Antibody Fv mutants against 2,4-dihydroxyhept-2-ene-1,7-dioic acid aldolase

A helical lysine, salt-bridged to glutamates from both antibody chains in the starting model, marked the site on this target, the 2,4-dihydroxyhept-2-ene-1,7-dioic acid aldolase of Alphaproteobacteria. All structures here were predicted by computer, and all outcomes came from scoring their interfaces, not from measurement.

Target sequence: MNESRAVVPTAHASRYLQQLCKHWAHKFAVEFTPEHGEITLPSGVTVLDASGEALSIKLRAEETGSLDQLEQVVADHIVRFAFREDLVFDWTREA

Starting Fv: VH: QVQLVQSGAEVKKPGASVKVSCKAFGYTSTTSANHWVRQAPGQGLEWVGWIIFIWGTTNYAQKFQGRVTMTRDTSISTAYMELSRLRSDDTAVYYCAREPDTYWGFAIWGQGTMVTVSS VL: DIQMTQSPSSVSASVGDRVTIACRASESIDNPVNWYQQRPGKAPQLLIYADNRLQSGVPSRFSGSGSGTDFTLTINSLQPEDFATYYCQQEHKGIATFGGGTKLEIK

A model of the two together, with the target as the first chain:
């Protein structure tokens, strides 16, 4: 199991967390509160934690290729919700 | 502007299979679902299933489980639906439809493919 | 699977009338409901998504509302081009279903 992480500075973390979770909830297994979310996508699991200062994202996948894909999919969707600010996704991998 | 173009009409006998194609022209999101919806003559819309290009994952209406297979070829932006063990009540127009990448309604529809099943 | 029961199955109305079409889900839905218009001999077209948002190019005389189990499509000031069949649609746990349709005829 491979993992990638990003801590995205934003004052709107809970809003983006809930928007992303709601976006996928009709097709996939999603559980969330305003502060914590889990989304099970075919390529892997996305875990979200919101604070007043940042959105913390953890991605888990069985293959590194799936992890690359998941990083792109998740970041692209969050960017669409964040049309009023520029977000920075600095992904880091665990060995 | 996205356009979906489907394969031509098919006439089949009971027990046979049919494979309908749906090629996308223009930009399409690979994370959005490609749906198949059928309509028998004079009847309403019936959802068959979806496939998502990036993952190849599918989900089918219970009625079609075991008889339908949806596939895709990402290199040519084409989705396929194959329906096996055809019966006369499978006679219908088969539509492909796509969700846009910003919401989940069937915003883009193909022209439909008539499949006629007769002995 | 969630069933969507649409009523009426048909309605006849005059130009300028207000028409309301109802759709009832077999259990409460947290996900949005979409509405489609299908003119004779044509593919369906998305009319309203996310319960109440108009698709691009759809006139403002169309509106959607509802929550839980009860959803409606309203056409204010009916026009001749609104002659069509209307379908509601939902998706829950990856399974989509359509209502049975409502045929709108212009008197």
């Amino acid at each position: 199991m491979n993992e990638s992480r990003a801590v995205v500075p934003t004052a709107h973390a809970s809003r983006y967390l809930q928007q992303l979770c709601k976006h996928w909830a009709h097709k996939f297994a999603v559980e969330f509160t305003p502060e914590h979310g889990e989304i099970t996508l075919p390529s892997g699991v996305t875990v979200l934690d919101a604070s007043g200062e940042a959105l913390s994202i953890k991605l888990r996948a069985e293959e590194t290729g799936s992890l690359d894909q998941l990083e792109q999919v998740v970041a692209d969707h969050i960017v669409r919700f964040a049309f009023r600010e520029d977000l920075v996704f600095d992904w880091t991998r665990e060995a | 502007q996205v356009q979906l173009v489907q394969s031509g009409a098919e006439v089949k006998k009971p027990g046979a299979s049919v494979k309908v194609s749906c090629k996308a022209f223009g930009y399409t999101s690979t994370t959005s679902a490609n749906h198949w919806v059928r309509q028998a003559p004079g009847q309403g819309l019936e959802w068959v299933g979806w496939i998502i290009f990036i993952w190849g994952t599918t989900n089918y209406a219970q009625k079609f489980q075991g008889r339908v297979t949806m596939t895709r070829d990402t290199s040519i932006s084409t989705a396929y639906m194959e329906l096996s063990r055809l019966r006369s009540d499978d006679t219908a127009v088969y539509y492909c439809a796509r969700e846009p990448d910003t919401y989940w309604g069937f915003a883009i529809w193909g022209q439909g493919t008539m499949v006629t099943v007769s002995s | 699977d969630i069933q969507m029961t649409q009523s009426p199955s048909s309605v006849s109305a005059s130009v300028g009338d207000r028409v309301t079409i109802a759709c009832r889900a077999s259990e409460s839905i947290d996900n949005p409901v979409n509405w489609y218009q299908q003119r004779p001999g044509k593919a369906p077209q998305l009319l309203i998504y996310a319960d109440n948002r108009l698709q691009s190019g759809v006139p403002s005389r169309f509106s959607g509302s509802g929550s839980g189990t009860d959803f409606t499509l309203t056409i204010n000031s009916l026009q001749p081009e609104d002659f069509a069949t209307y379908y509601c649609q939902q998706e829950h746990k990856g399974i989509a279903t359509f209502g049975g349709g409502t045929k709108l005829e212009i008197k």

Binder residues carry H: (heavy chain) or L: (light chain), and target residues, such as that lysine, Lys27, have no prefix. Numbering is sequential along each chain. Each mutant was made from and compared with the working design, meaning the best so far, initially the starting Fv.

1. H:T57M, L:E91N and L:H92T were made together. H:Thr57 in CDR-H2 had rested on Pro42, while in CDR-L3, L:Glu91 had touched His26 and formed a salt bridge with Lys27, and L:His92 had grazed His26. The mutant was predicted to bind worse and was dropped. H:Met57 reached Phe28 as well as Pro42, but L:Asn91 lost Lys27 and L:Thr92 had no lasting contact. The missing charge pair probably outweighed the added packing, although no mutation was tested alone.

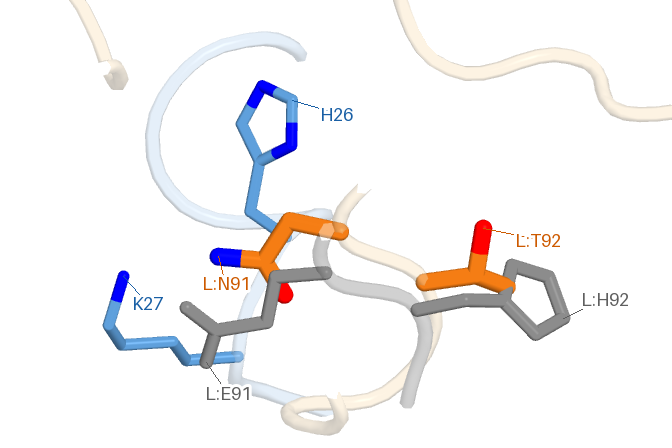
L:E91N and L:H92T beside His26 and Lys27, with old side chains in gray, new ones in orange and target residues in blue. Here and below, any dashes link polar atoms that lie close in one sampled model; a bond that most other predictions lack is treated as absent in the text.

2. L:G94M put a long side chain on a CDR-L3 glycine whose backbone had hydrogen-bonded to the backbone of His26. The mutation was predicted to be very harmful and was not kept. The Fv could no longer be placed reliably on the target. Such a close main-chain approach may be easiest for glycine, with its small size and conformational freedom.

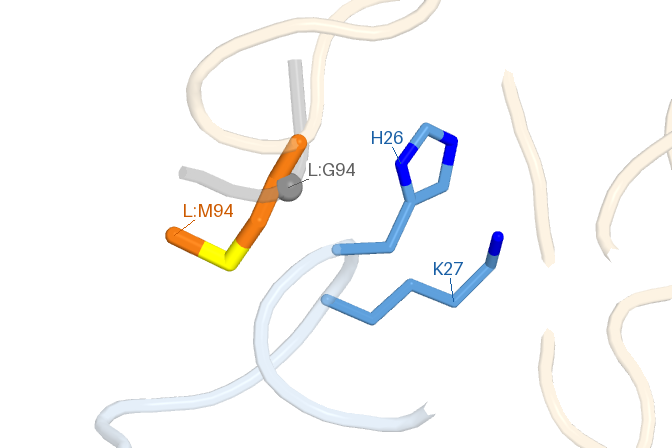
L:G94M with target His26 and Lys27.

3. H:W104N exchanged a CDR-H3 tryptophan that had lain against His26 for a small amide. This was expected to help, and the mutant became the working design. H:Asn104 still lay against His26, so the contacts did not explain the gain. A compact polar group may simply have suited the space beside the histidine better than a bulky indole.

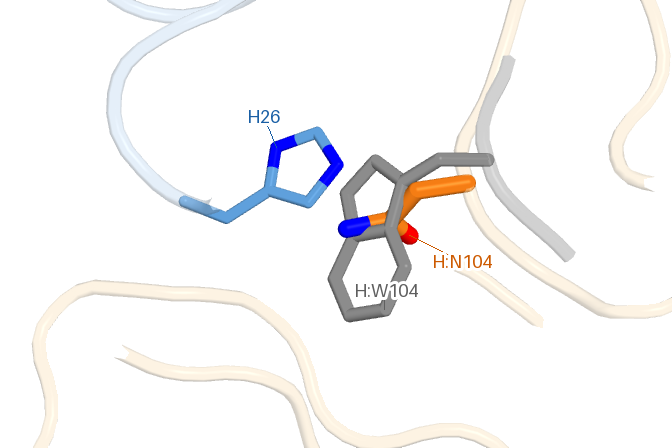
H:W104N next to target His26.

4. H:T57L, H:E99D and L:K93Y altered three loops. H:Thr57 had touched Pro42, H:Glu99 in CDR-H3 had formed a salt bridge with Lys27, and L:Lys93 in CDR-L3 had shared a main-chain hydrogen bond with His26. The mutant was far inferior by the score and was discarded. It gave no dependable model of the complex. Aspartate keeps the charge of glutamate but is one carbon shorter and may have fallen short of Lys27, though either other mutation could have been responsible.

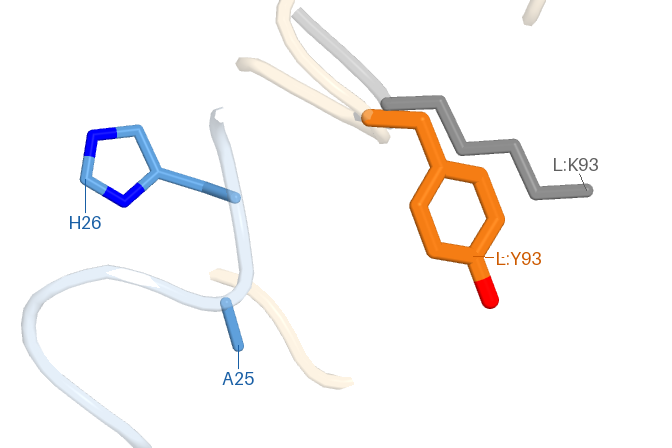
L:K93Y near target Ala25 and His26, with the mutant laid onto the earlier design's pose.

5. H:T57A trimmed the threonine that had rested on Pro42, and L:A96V enlarged a CDR-L3 residue with no regular target contact. The pair was predicted to be harmless but no improvement, so the working design stood. H:Ala57 still met Pro42, and L:Val96 stayed out of contact. A methyl group appeared sufficient against the proline ring, with little need for the threonine hydroxyl.

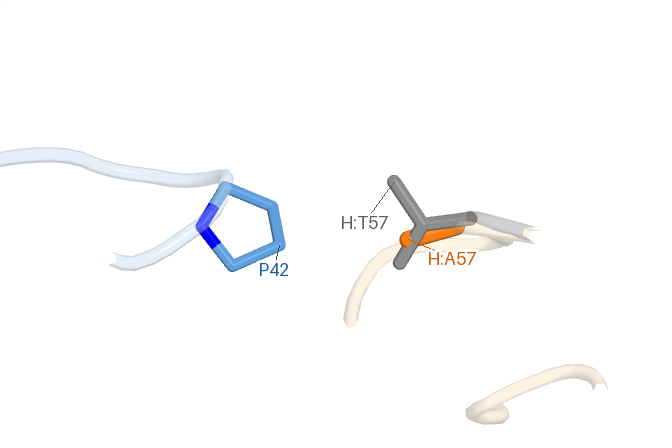
H:T57A beside target Pro42.

6. H:W50V shrank a CDR-H2 tryptophan that had lain against Lys27, while H:D101Y replaced a CDR-H3 aspartate that had leaned on Arg80. Together they were expected to hurt badly, and neither was retained. No trustworthy binding arrangement emerged. Valine could hardly cover the lysine's aliphatic stem as an indole does, and tyrosine added bulk and removed a negative charge near the arginine. Either might have caused the loss.

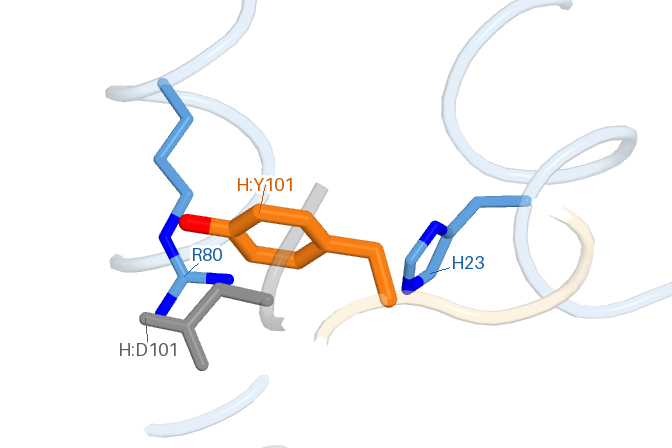
H:D101Y near target His23 and Arg80, with the mutant superimposed on the earlier design's pose.

7. L:E91S changed only the glutamate that had contacted His26 and paired with Lys27. The mutant was predicted to bind much worse and was set aside. L:Ser91 merely brushed His26, and L:Lys93 lost its backbone hydrogen bond to that residue. New hydrogen bonds from H:Asn104 to His23 and His26, and contact between H:Ala33 and Lys27, did not compensate. The glutamate probably both balanced the lysine's charge and held CDR-L3 against the helix.

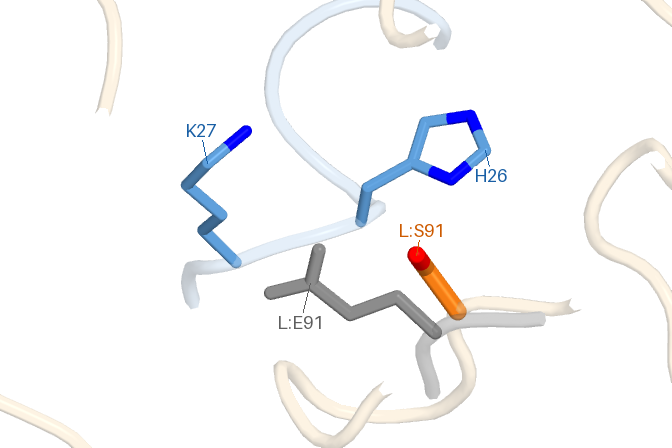
L:E91S with target His26 and Lys27.

8. H:N104Q lengthened the amide that had touched His26, and L:E91I put a hydrocarbon in place of the light chain's salt-bridge partner for Lys27. By the score this mutant was greatly inferior, leaving the working design unchanged. H:Gln104 made no consistent contact, and L:Ile91 touched His26 but not Lys27. The L:Lys93 backbone bond disappeared again, although H:Thr31 gained a hydrogen bond to His77. The resemblance to mutant 7 suggested that losing the carboxylate was explanation enough, so the effect of glutamine remained uncertain.

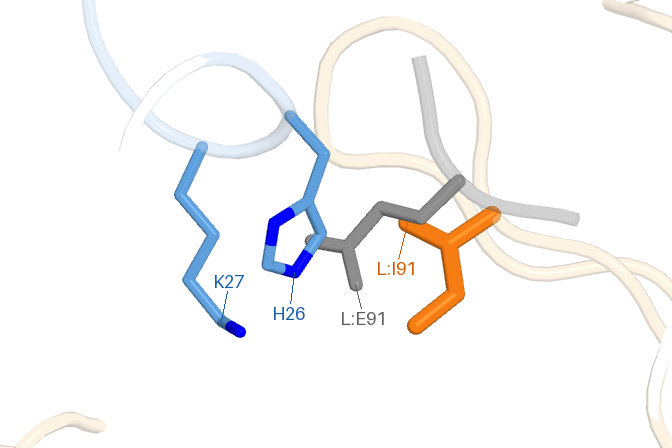
L:E91I alongside target His26 and Lys27.

9. H:W55L replaced a CDR-H2 tryptophan that had nestled against Phe28, Leu41 and Pro42 and hydrogen-bonded to Ser43 and Gln69. The change was predicted to be severely harmful and was rejected. The modelled complex was too uncertain for contacts to be read. Hydrophobicity alone was apparently insufficient here, since leucine offers neither the broad flat face of an indole nor its hydrogen-bond donor.

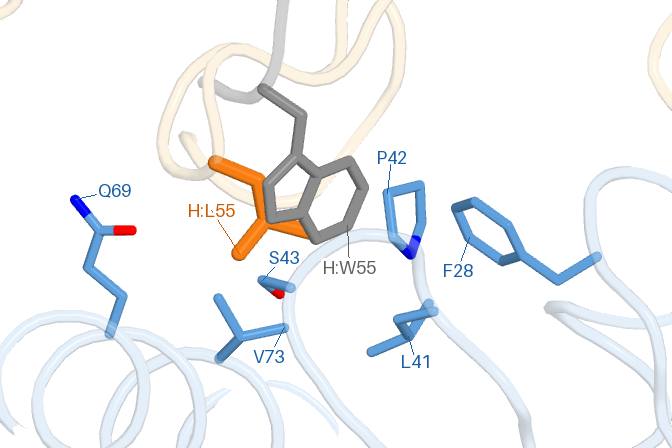
H:W55L among target Phe28, Leu41, Pro42, Ser43, Gln69 and Val73.

10. L:N31D and L:P32G in CDR-L1 were combined with L:H92Q. L:Asn31 had sat against His26, L:His92 had only skimmed it, and L:Pro32 had made no stable contact. The combination was expected to hurt considerably and was not carried forward. L:Asp31, L:Gly32 and L:Gln92 behaved much like their predecessors, but L:Glu91 lost its packing against Lys27. The damage may therefore have been indirect, through a shift in the loop presenting that glutamate.

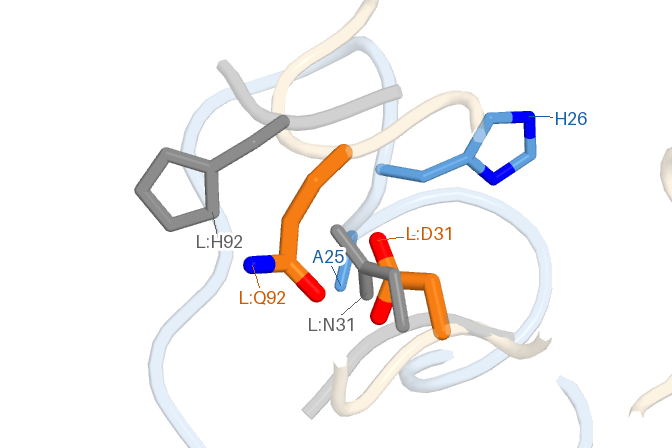
L:N31D and L:H92Q near target Ala25 and His26.

11. L:N31D and L:P32G were repeated, now with L:R53N in CDR-L2. Of the old residues, only L:Asn31 had steadily touched the target, at His26. The mutant was predicted to bind about as well as the working design, which stayed in place. L:Asp31 added a backbone hydrogen bond to His26, as did H:Asp101 to His23, while H:Ala33 met Lys27 and H:Thr102 met Phe81. These contacts brought no net gain. The comparison pointed to L:H92Q as the liability in mutant 10, unless L:R53N was offsetting a cost of the shared mutations.

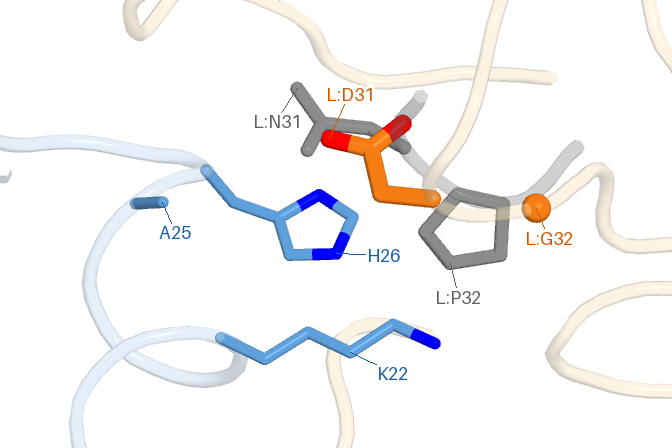
L:N31D and L:P32G with target Lys22, Ala25 and His26.

12. H:T31N changed a CDR-H1 threonine that had rested on Val73 and His77, and H:N104L made the side chain against His26 nonpolar. Far worse binding was predicted, and both mutations were dropped. The Fv found no convincing position on the target. Leucine is close to asparagine in size but lacks its polar group, while asparagine may have suited Val73 less well than threonine. The two effects could not be separated.

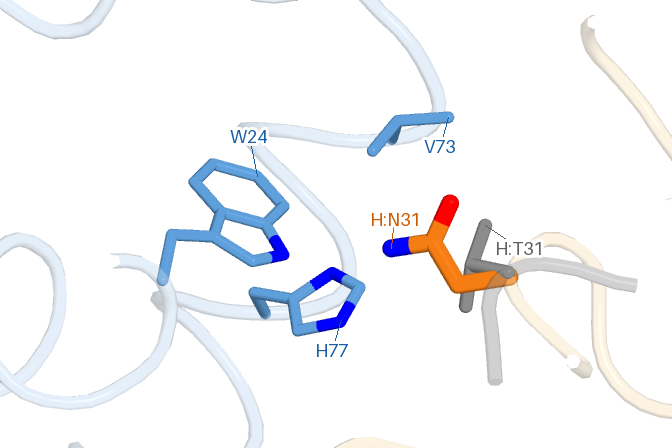
H:T31N near target Trp24, Val73 and His77.

13. H:W55F put a smaller aromatic ring where tryptophan had covered Phe28, Leu41 and Pro42 and bonded to Ser43 and Gln69. The mutant was inferior by the score and was not adopted. H:Phe55 touched Leu41, Pro42, Ser43 and Val73, but lost Phe28 and the hydrogen bonds. Neighbouring H:Ile54 picked up Val73 and a backbone bond to Gln69. Since the penalty was milder than with leucine, an aromatic face probably supplied part of what tryptophan offered.

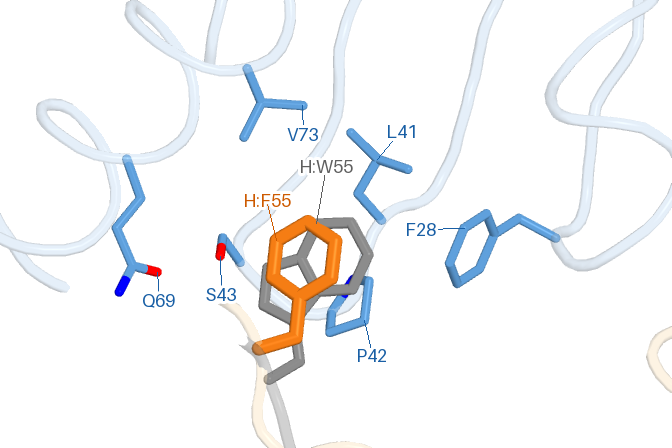
H:W55F among target Phe28, Leu41, Pro42, Ser43, Gln69 and Val73.

14. L:G94R placed a long, positive side chain on the glycine that had bonded to the His26 backbone. It was predicted to be harmful, and glycine was retained. L:Arg94 preserved that bond and lay against Lys27, but L:Lys93 lost its own bond to His26, and H:Thr31 parted from His77. As with methionine, a large side chain seemed to disturb the close fit of CDR-L3, though less severely.

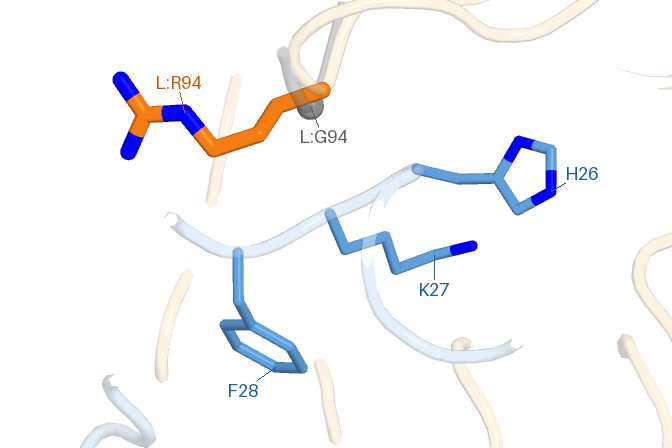
L:G94R with target His26, Lys27 and Phe28.

15. H:Y103I and L:H92S changed two peripheral residues. H:Tyr103 in CDR-H3 had made no persistent contact, and L:His92 had only grazed His26. This mutant was superior by the score and became the working design. H:Ile103 just brushed His23, and L:Ser92 just brushed His26. Elsewhere, H:Ala33 met Lys27 and H:Asn104 hydrogen-bonded to the His23 backbone. Smaller side chains may have let the loops settle closer, but neither mutation could be credited alone.

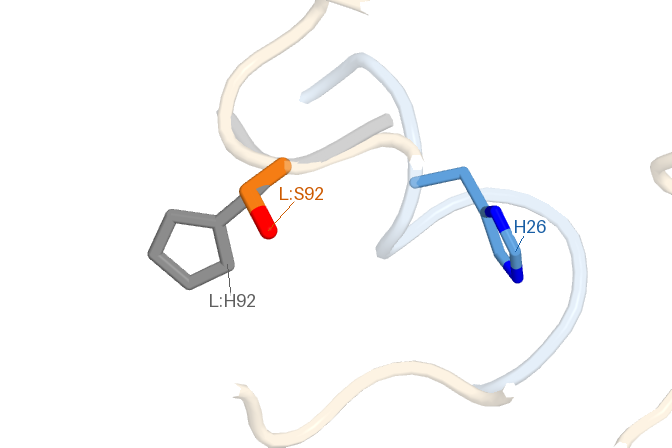
L:H92S beside target His26.

16. H:T31S, H:F53P and H:D101L altered each heavy-chain CDR. H:Thr31 had touched Val73 and His77, and H:Phe53 had lacked a steady contact. H:Asp101 by then had a salt bridge with Arg80 and a backbone hydrogen bond to His23. The set was predicted to be helpful and was kept. H:Leu101 gave up Arg80 but retained the His23 bond, added a backbone bond to His77, and lay against Asp76 and His77. H:Ser31 held only Val73, H:Ala33 left Lys27, and H:Trp55 lost its bond to Gln69. The new fit along the helix may have outweighed the salt bridge, although the serine or a proline-stiffened CDR-H2 could also have contributed.

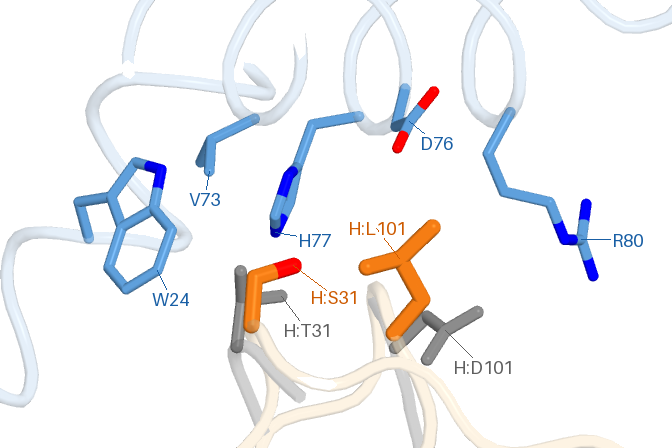
H:D101L and H:T31S with target Trp24, Val73, Asp76, His77 and Arg80.

Mutant 16 was the best design overall, with a confidently modelled interface, and was predicted to bind far better than the starting Fv. It carried H:T31S, H:F53P, H:D101L, H:Y103I, H:W104N and L:H92S.

Final Fv: VH: QVQLVQSGAEVKKPGASVKVSCKAFGYTSTSSANHWVRQAPGQGLEWVGWIIPIWGTTNYAQKFQGRVTMTRDTSISTAYMELSRLRSDDTAVYYCAREPLTINGFAIWGQGTMVTVSS VL: DIQMTQSPSSVSASVGDRVTIACRASESIDNPVNWYQQRPGKAPQLLIYADNRLQSGVPSRFSGSGSGTDFTLTINSLQPEDFATYYCQQESKGIATFGGGTKLEIK

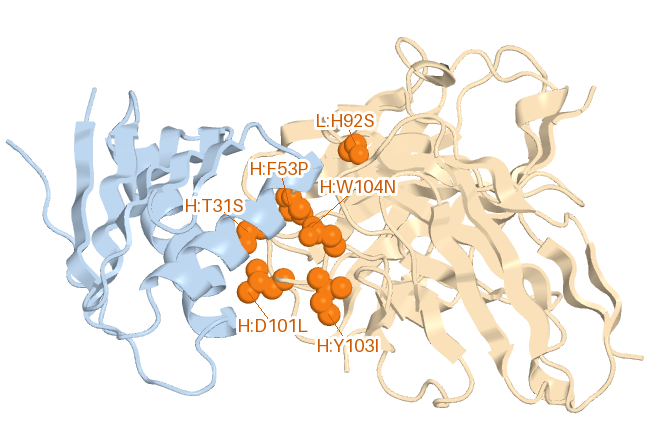
The whole final complex, with the target in pale blue, the binder in pale orange and side chains that differ from the start as orange spheres.

The predictions favored a binder built around His26 and Lys27. The lysine paired with L:Glu91 and H:Glu99 and was flanked by H:Trp50, although only L:Glu91 was shown to matter by a single mutation. His26 bonded to the backbones of L:Lys93 and L:Gly94, with glycine preferred at the latter. Beside His23 and His26, a small polar asparagine at H:104 was favored over tryptophan. The hydrophobic patch around Phe28, Leu41 and Pro42 instead favored a large aromatic at H:55, with tryptophan ahead of phenylalanine and leucine last.

The edges allowed more freedom. Alanine was tolerated at H:57, and leucine at H:101, isoleucine at H:103, proline at H:53 and serines at H:31 and L:92 were favored, though only in combinations. The predictions argued against removing the acid at L:91, putting a large side chain at L:94 or shrinking H:Trp55, even when new contacts appeared elsewhere.